An arginine stands out on one helix of this target, a bacterial ArsR family transcriptional regulator. Its side chain offers both a greasy stem to lean against and a charged tip, and an alanine-rich helix lies nearby.

Target sequence: MNPYVHPARDDITLTGVLAALGDPTRLAIVRRLAETADGLSCSQACPTGEVPKSTLSNHYRVLREAGVVRMEKRGVENVNTLRRDDLDTRFPGLIDQVIAAAAAETVR

The binder was a nanobody, numbered here sequentially rather than by an antibody scheme.

Starting sequence: QLQLVESGGGLVQAGGSLRLSCTASGSTNLMGWFRQGPGKEREFVAVILRTSGFTYYVDSVKGRFTISRDNAKNTLYLQMNSLKSEDTAVYYCAALGLTPSEKDYWGKGTRVTVSS

Folding the sequences together gives this model.
């Protein structure tokens, strides 16, 4: 049984999704999850170094409660996947557009 | 260390076409093209997402440029049609980091000159 509470597809709101994506760390997590099919542990999606574990856990809670990420316990680790089918159904094209626009802001 | 090598640049008349290629030395996720015109800052041109294949372009090239990738060959392409003088620039291939702590990788660039 999954111990984490996730909103049903029809309960995912646009403002909730936009608020969840409105943080550089959470947006980076989503970008990485979008490019992997099998899911990632919390540390895999946000490489170690400069984000404390408690801060990273809160970022995942925000993404999970908004309906952006599905978190499941798999053995000893939590595995996160992007709720792409739900997000694409609710807001066609939004997630791909946000990820692509964020990449477009990488100018150097 | 990931290396990106662009090719396909050159001199072309306005209205002409060029196809740029970029070969990566290893696996990449998010890839794109950027360009820097004379006296200008580097600007975004196009990006392609690996998993979904979604493409996104700057408005000035929409309908004229097509980005694509061949994951088996680790190669990114930019088909440039209906070229204009304002497309004159050094074109850079980029492999973009997926998190704030990951570096972006850039090629050396390939020069495209569009004569009128």
């Amino acid at each position: 049984m999954n111990p984490y509470v996730h909103p049903a597809r029809d309960d995912i709101t646009l403002t909730g999704v936009l608020a969840a994506l409105g943080d550089p760390t959470r947006l980076a997590i989503v970008r990485r999850l979008a490019e992997t099919a099998d899911g990632l542990s919390c540390s895999q999606a946000c490489p170690t170094g400069e984000v404390p574990k408690s801060t990273l856990s809160n970022h995942y809670r925000v993404l999970r409660e908004a309906g952006v990420v599905r978190m499941e316990k798999r053995g000893v680790e939590n595995v996160n996947t992007l709720r792409r089918d739900d997000l694409d159904t609710r807001f066609p094209g939004l997630i791909d557009q946000v990820i692509a626009a964020a990449a477009a802001e990488t100018v150097r | 260390q990931l290396q990106l090598v662009e090719s396909g640049g050159g001199l072309v008349q306005a209205g002409g076409s060029l196809r740029l290629s970029c070969t990566a030395s290893g696996s990449t996720n998010l890839m794109g093209w950027f360009r820097q015109g004379p006296g200008k800052e580097r600007e975004f041109v196009a990006v392609i997402l690996r998993t979904s294949g979604f493409t996104y372009y700057v408005d000035s090239v929409k309908g004229r440029f097509t980005i694509s990738r061949d994951n088996a060959k680790n190669t990114l392409y930019l088909q440039m049609n209906s070229l204009k003088s304002e497309d004159t620039a050094v074109y850079y291939c980029a492999a973009l980091g997926l998190t704030p702590s990951e570096k972006d990788y850039w090629g050396k660039g390939t020069r495209v000159t569009v004569s009128s």

All structures and binding outcomes were computational predictions, and none was measured. The starting design, the current lead until something beat it, had no reliable placement on the target.

The first variant, p.Arg50Glu/p.Asp104Lys, reversed two binder charges whose partners were unknown. The modelled interface deteriorated, and no trustworthy pose emerged to explain why.

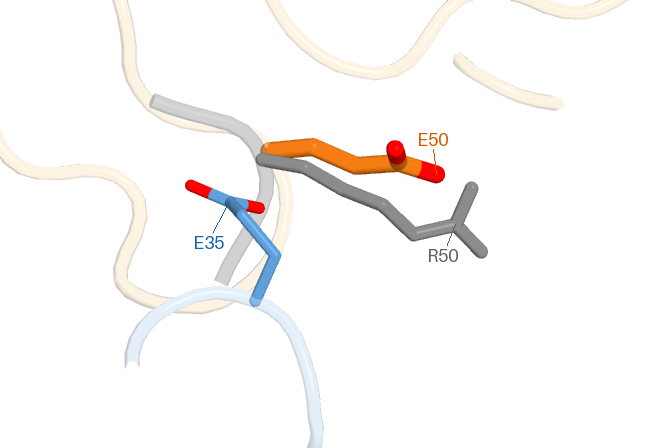
Binder p.Arg50Glu with target Glu35, showing the old side chain in gray, the new in orange and the target in blue. Only one of the repeated predictions is pictured each time, with dashes for its possible hydrogen bonds; the text follows the consensus of the predictions, so the two can differ.

Next, p.Leu49Gln/p.Thr51Ser made a leucine polar and trimmed a threonine, neither with known contacts. Again the modelled interface deteriorated, and the binder remained unplaced.

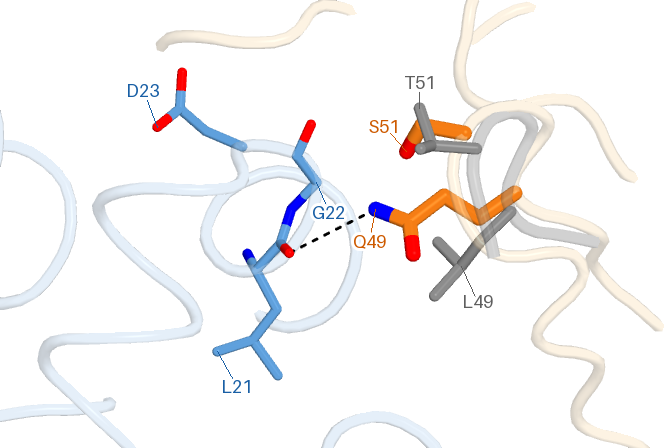
Binder p.Leu49Gln/p.Thr51Ser with target Leu21, Gly22 and Asp23, the old binder overlaid on the new pose.

With p.Leu49His/p.Tyr56Thr/p.Leu98Gln/p.Thr99Met, four residues without assigned partners changed together. The result was a poorer modelled interface, still too uncertain to interpret.

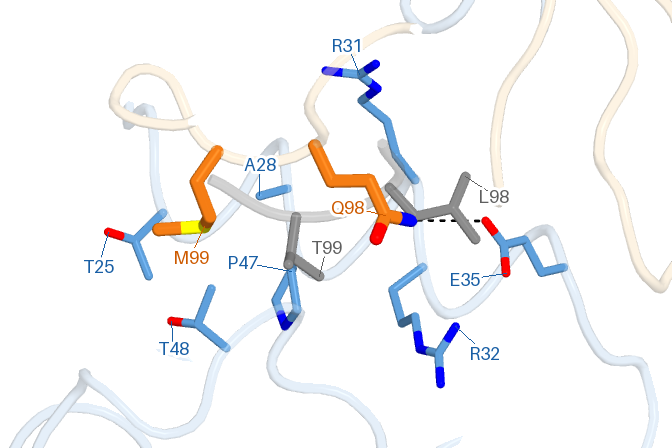
Binder p.Leu98Gln/p.Thr99Met with target residues including Arg31, Arg32 and Pro47.

The variant p.Tyr56Arg/p.Leu96Tyr also began from the unplaced starting design. The modelled interface improved, making this the current lead. Binder Arg56 lay against target Ala100 and Ala101, while binder Tyr96 rested on target Arg31 and Ala103, hydrogen-bonding to the latter's backbone. Small alanines probably let these large side chains approach the helix closely, though either substitution could have driven the gain.

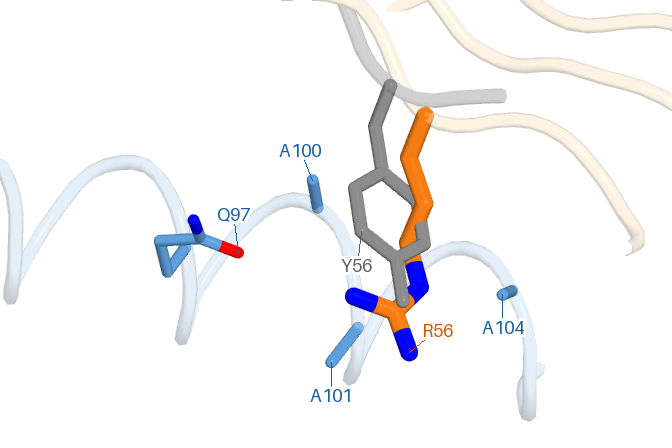
Binder p.Tyr56Arg with target Gln97, Ala100, Ala101 and Ala104.

In p.Leu49Asn/p.Leu98Tyr, the first leucine had nestled against target Asp96, Ile99 and Ala100, and the second had grazed target Arg32. The modelled interface deteriorated sharply, losing its reliable pose. Polar asparagine may have suited that partly hydrophobic patch badly, or the tyrosine may have been too bulky.

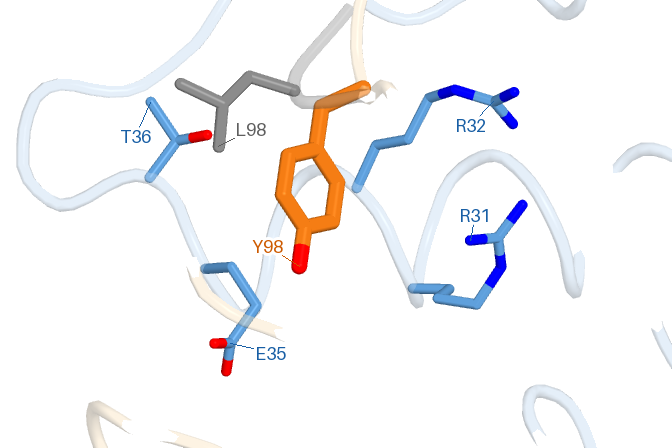
Binder p.Leu98Tyr overlaid on the earlier pose, with target Arg31, Arg32, Glu35 and Thr36.

Then p.Asn29Ser/p.Arg56Lys altered the binder's contacts with target Glu35 and with target Ala100 and Ala101, respectively. The modelled interface held steady, and the current lead stayed. Both replacements kept those partners, and binder Lys56 added target Ala104, suggesting that another long, positive side chain could serve.

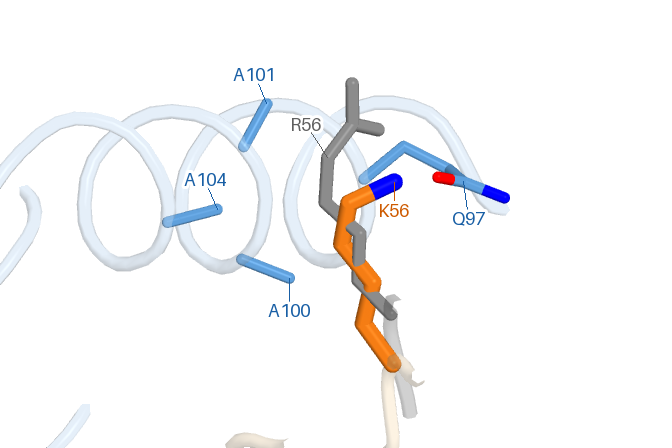
Binder p.Arg56Lys with target Gln97, Ala100, Ala101 and Ala104.

Before p.Asn29Gly/p.Thr99Ser/p.Pro100Gly/p.Lys103Tyr, the asparagine met target Glu35, the threonine brushed target Arg32 and Gln44, the proline sat on target Pro47, and the lysine had no steady partner. Together the substitutions improved the modelled interface, and all were carried forward. The backbones of binder Ser99, Gly100 and Leu30 now hydrogen-bonded to target Arg32, Arg31 and Glu35, respectively, while binder Gly29 only skimmed the surface. Binder Tyr103 lay against target Ala103 and Val107 and bonded to the Ala103 backbone, as binder Tyr96 ceased to. Added flexibility may have let the loops settle.

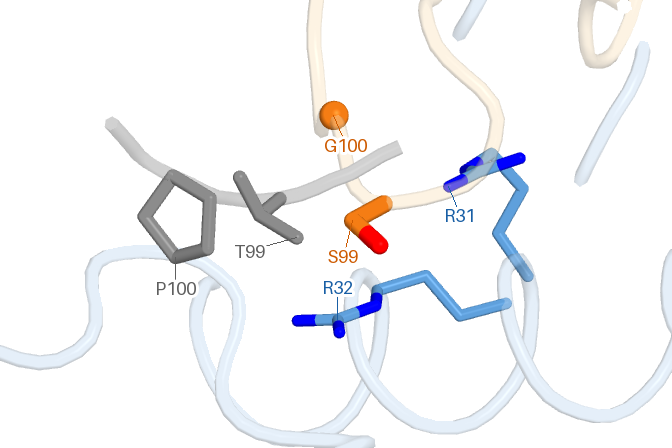
Binder p.Thr99Ser/p.Pro100Gly with target Arg31 and Arg32, the old binder overlaid on the new pose.

The pair p.Leu98Gln/p.Tyr103Phe replaced a leucine lightly touching target Arg31 and Arg32 and removed the hydroxyl bonded to target Ala103. The modelled interface deteriorated. Binder Phe103 still met Ala103 but lost the bond and the contact with target Val107, and binder Gln98 grazed target Glu35 and Thr36. The missing hydroxyl plausibly outweighed a new bond from binder Thr51 to target Glu35.

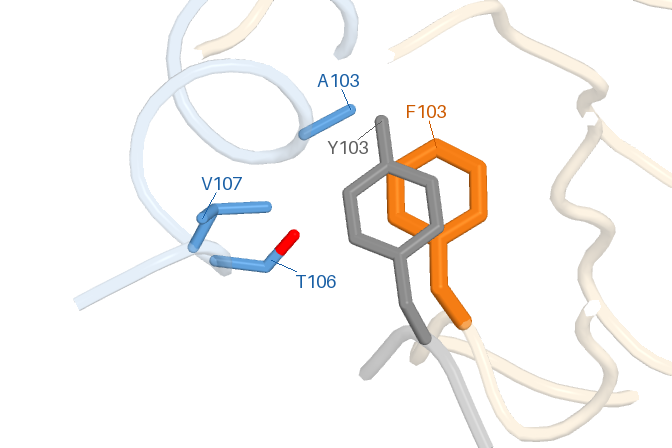
Binder p.Tyr103Phe with target Ala103, Thr106 and Val107.

For p.Thr51Arg/p.Gly100Trp, the threonine had brushed target Ala34, Glu35 and Thr36, and the glycine backbone had bonded to target Arg31. Little changed in the modelled interface's quality, so neither was kept. Binder Arg51 lay along target residues 35 to 37, and binder Trp100 covered a patch including target Ala28, Ile29 and Cys46. That packing perhaps offset losing the Arg31 bond and binder Tyr103's contact with target Val107.

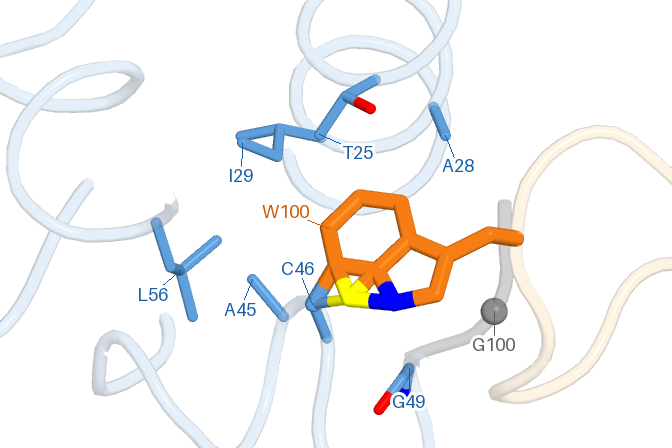
Binder p.Gly100Trp with target residues including Ala28, Ile29 and Cys46, the old binder overlaid on the new pose.

The variant p.Leu49Asn/p.Thr51Tyr/p.Ser52Asn/p.Tyr96Ile changed the leucine on target Ile99, the threonine near target Ala34, a serine bonded to target Asp96 and the ring on target Arg31. A large deterioration of the modelled interface followed. No dependable pose remained, probably because several supports changed at once.

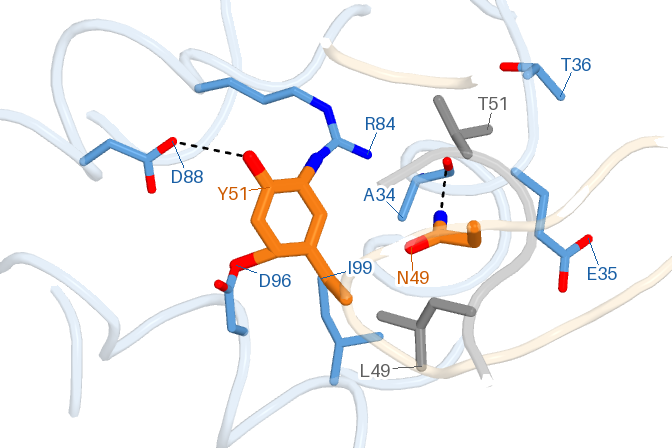
Binder p.Leu49Asn/p.Thr51Tyr with target residues including Glu35, Asp96 and Ile99.

With p.Arg56Tyr/p.Tyr103Lys, starting residues returned in place of the arginine on target Ala100 and Ala101 and the tyrosine on target Ala103 and Val107. The modelled interface deteriorated. In a shifted pose, binder Tyr56 met target Gln97 and Ala100, binder Lys103 found no steady partner, and binder Ser99 lost its bond to target Arg32. The hold on the alanine-rich helix had apparently loosened.

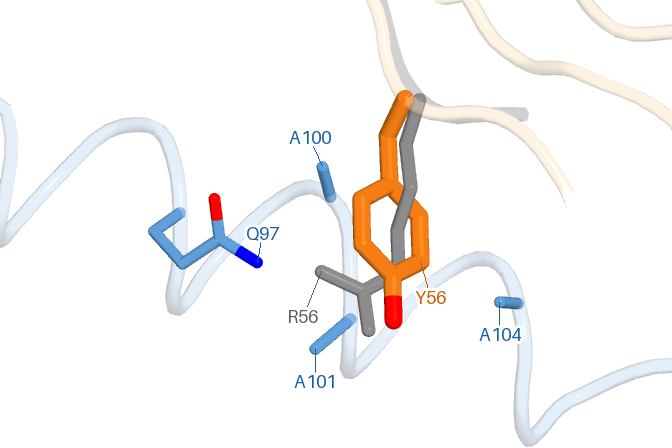
Binder p.Arg56Tyr with target Gln97, Ala100, Ala101 and Ala104.

Next, p.Val47Ser/p.Gly100Trp replaced a valine resting on target Ala100 and the glycine bonded to target Arg31. The modelled interface deteriorated greatly, leaving no credible pose. Since the tryptophan had been tolerated earlier, suspicion fell on losing the hydrophobic valine, although that was not tested alone.

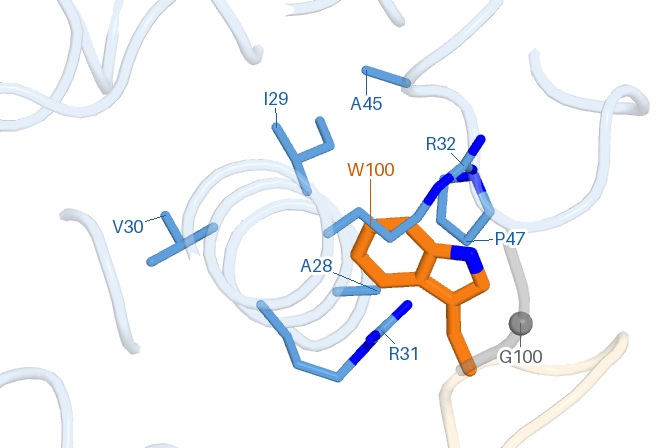
Binder p.Gly100Trp overlaid on the earlier pose, with target residues including Ala28, Arg31 and Pro47.

In p.Leu30Phe/p.Val47Gln/p.Gly100Pro/p.Tyr103Lys, the leucine had contacted target Arg31, Glu35 and Ala103, while the others engaged target Ala100, Arg31 and Ala103, respectively. Here the modelled interface fared far worse, and the binder could not be placed. Proline cannot donate a backbone hydrogen bond, but that was only one possible cause.

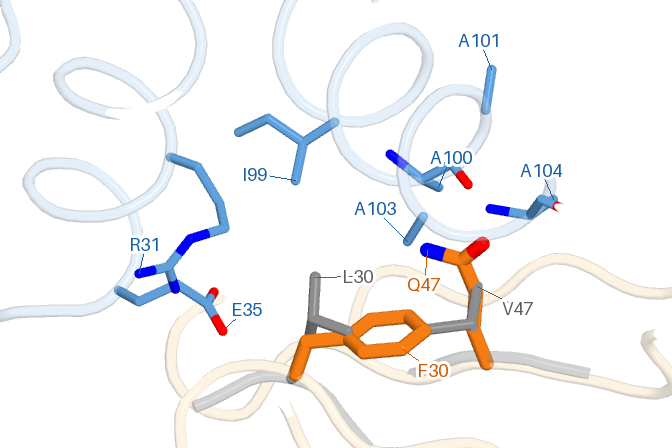
Binder p.Leu30Phe/p.Val47Gln overlaid on the earlier pose, with target residues including Arg31, Ala100 and Ala103.

The pair p.Ser52Pro/p.Arg56Ile exchanged the serine bonded to target Asp96 and the arginine lying across target Ala100 and Ala101. The modelled interface deteriorated severely. With the pose unresolved, a lost hydroxyl, a stiffened loop and isoleucine's shorter reach all remained candidates.

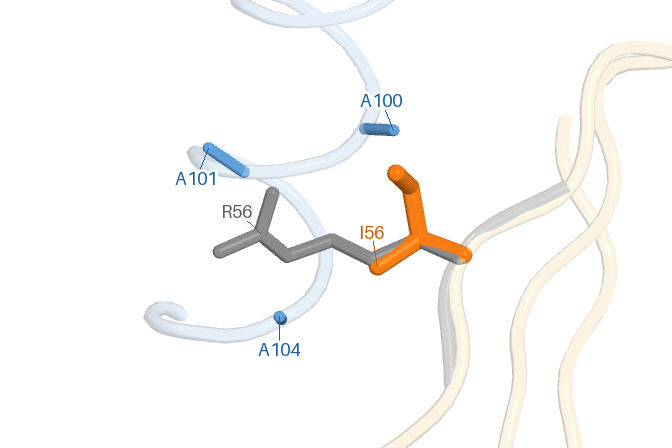
Binder p.Arg56Ile overlaid on the earlier pose, with target Ala100, Ala101 and Ala104.

Then p.Thr51Ser/p.Tyr103Val shrank the threonine skimming target residues 34 to 36 and the tyrosine bonded to target Ala103. The modelled interface came out about level, leaving the current lead in place. Binder Val103 only grazed target Thr106, but binder Ser51 hydrogen-bonded to target Ala34, Glu35 and Arg84, and binder Glu41 formed a salt bridge with target Arg108. Binder Tyr96 also regained its bond to target Ala103. These gains likely compensated for the missing ring.

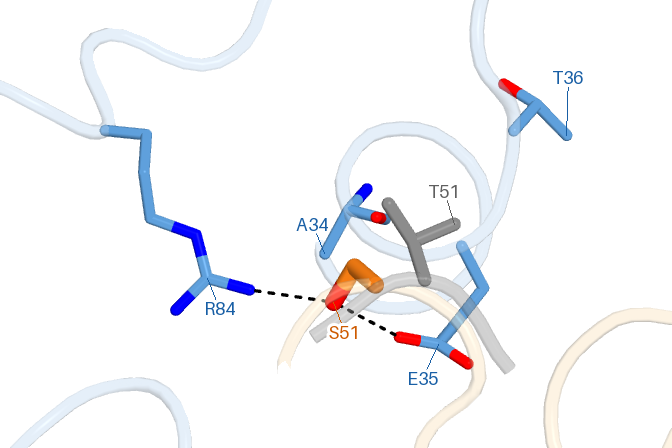
Binder p.Thr51Ser with target Ala34, Glu35, Thr36 and Arg84.

Before p.Arg56Tyr/p.Ser99Gly, the arginine covered target Ala100 and Ala101, and the serine backbone bonded to target Arg32. This variant's modelled interface deteriorated. Binder Gly99 preserved the bond, whereas binder Tyr56 traded target Ala101 for Gln97 and Ala104, and binder Tyr103 left target Val107. A rigid ring at binder position 56 again seemed less suitable than a flexible chain.

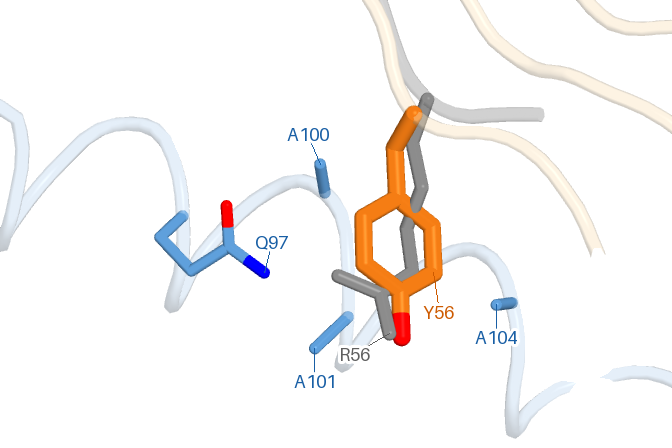
Binder p.Arg56Tyr with target Gln97, Ala100, Ala101 and Ala104.

The variant p.Ser52Gly/p.Gly97Tyr removed the hydroxyl bonded to target Asp96 and enlarged a glycine just touching target Arg31. The modelled interface deteriorated steeply, with no reliable placement. The lost bond or crowding by the new ring could have been responsible.

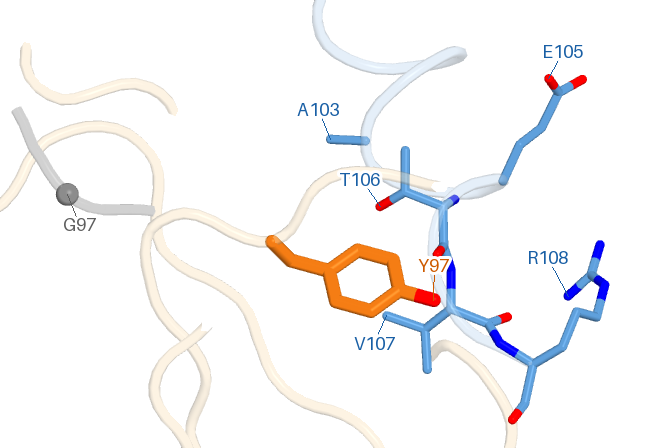
Binder p.Gly97Tyr overlaid on the earlier pose, with target residues including Ala103, Thr106 and Arg108.

In p.Leu30Asp/p.Leu98Thr, the first leucine had leaned on target Arg31 and Ala103, its backbone bonded to target Glu35, and the second had brushed target Arg31 and Arg32. The modelled interface improved, and both substitutions were kept. Binder Asp30 formed a salt bridge with target Arg31 and retained the backbone bond, while binder Thr98 replaced Ser99 in bonding through its backbone to target Arg32. These pairings presumably outweighed repulsion between binder Asp30 and target Glu35.

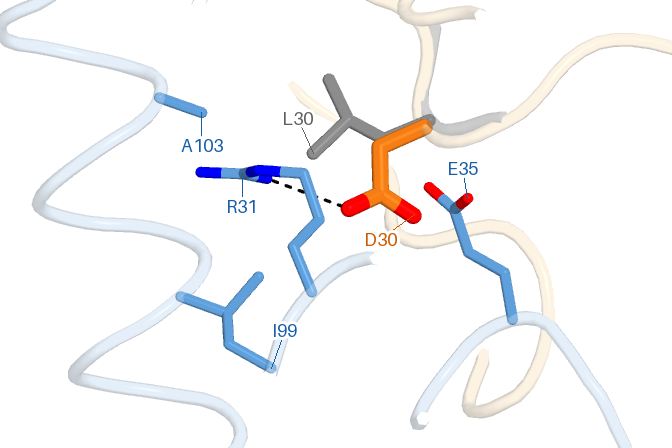
Binder p.Leu30Asp with target Arg31, Glu35, Ile99 and Ala103.

That variant was the best overall, with a confidently modelled interface far better than the starting design's. It carried p.Asn29Gly/p.Leu30Asp/p.Tyr56Arg/p.Leu96Tyr/p.Leu98Thr/p.Thr99Ser/p.Pro100Gly/p.Lys103Tyr.

Final sequence: QLQLVESGGGLVQAGGSLRLSCTASGSTGDMGWFRQGPGKEREFVAVILRTSGFTRYVDSVKGRFTISRDNAKNTLYLQMNSLKSEDTAVYYCAAYGTSGSEYDYWGKGTRVTVSS

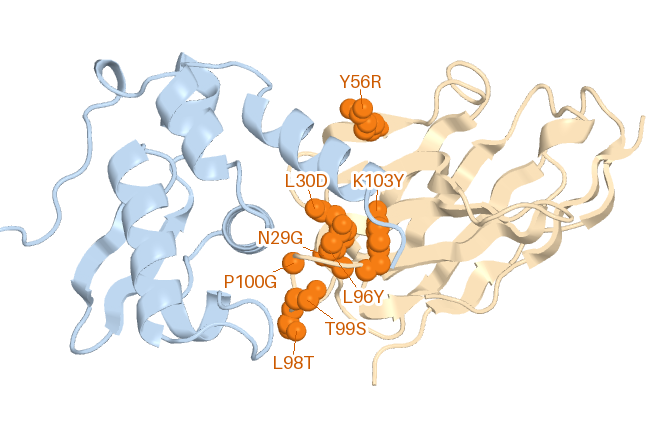
The final complex, with the target pale blue, the binder pale orange and side chains differing from the start as orange spheres.

Because substitutions always came in groups, preferences at single positions remained inferences. The predictions favored surrounding target Arg31 with an acidic side chain at binder position 30, a tyrosine at 96 and an accessible backbone at 100. Along the target's alanine-rich helix, they favored hydrophobic cover from binder Val47 and Leu49, joined by the untested Phe44 and Phe54, with a long arginine or lysine at 56. At either end, binder Ser52 supplied a small hydroxyl for target Asp96, and binder Tyr103 bonded to the backbone of target Ala103, while binder Glu102 paired with target Arg108.

The predictions disfavored variants that made binder positions 47 or 49 polar, replaced Ser52 or restored tyrosine at 56. Giving up binder Tyr103 was tolerated only when a new set of polar contacts appeared elsewhere.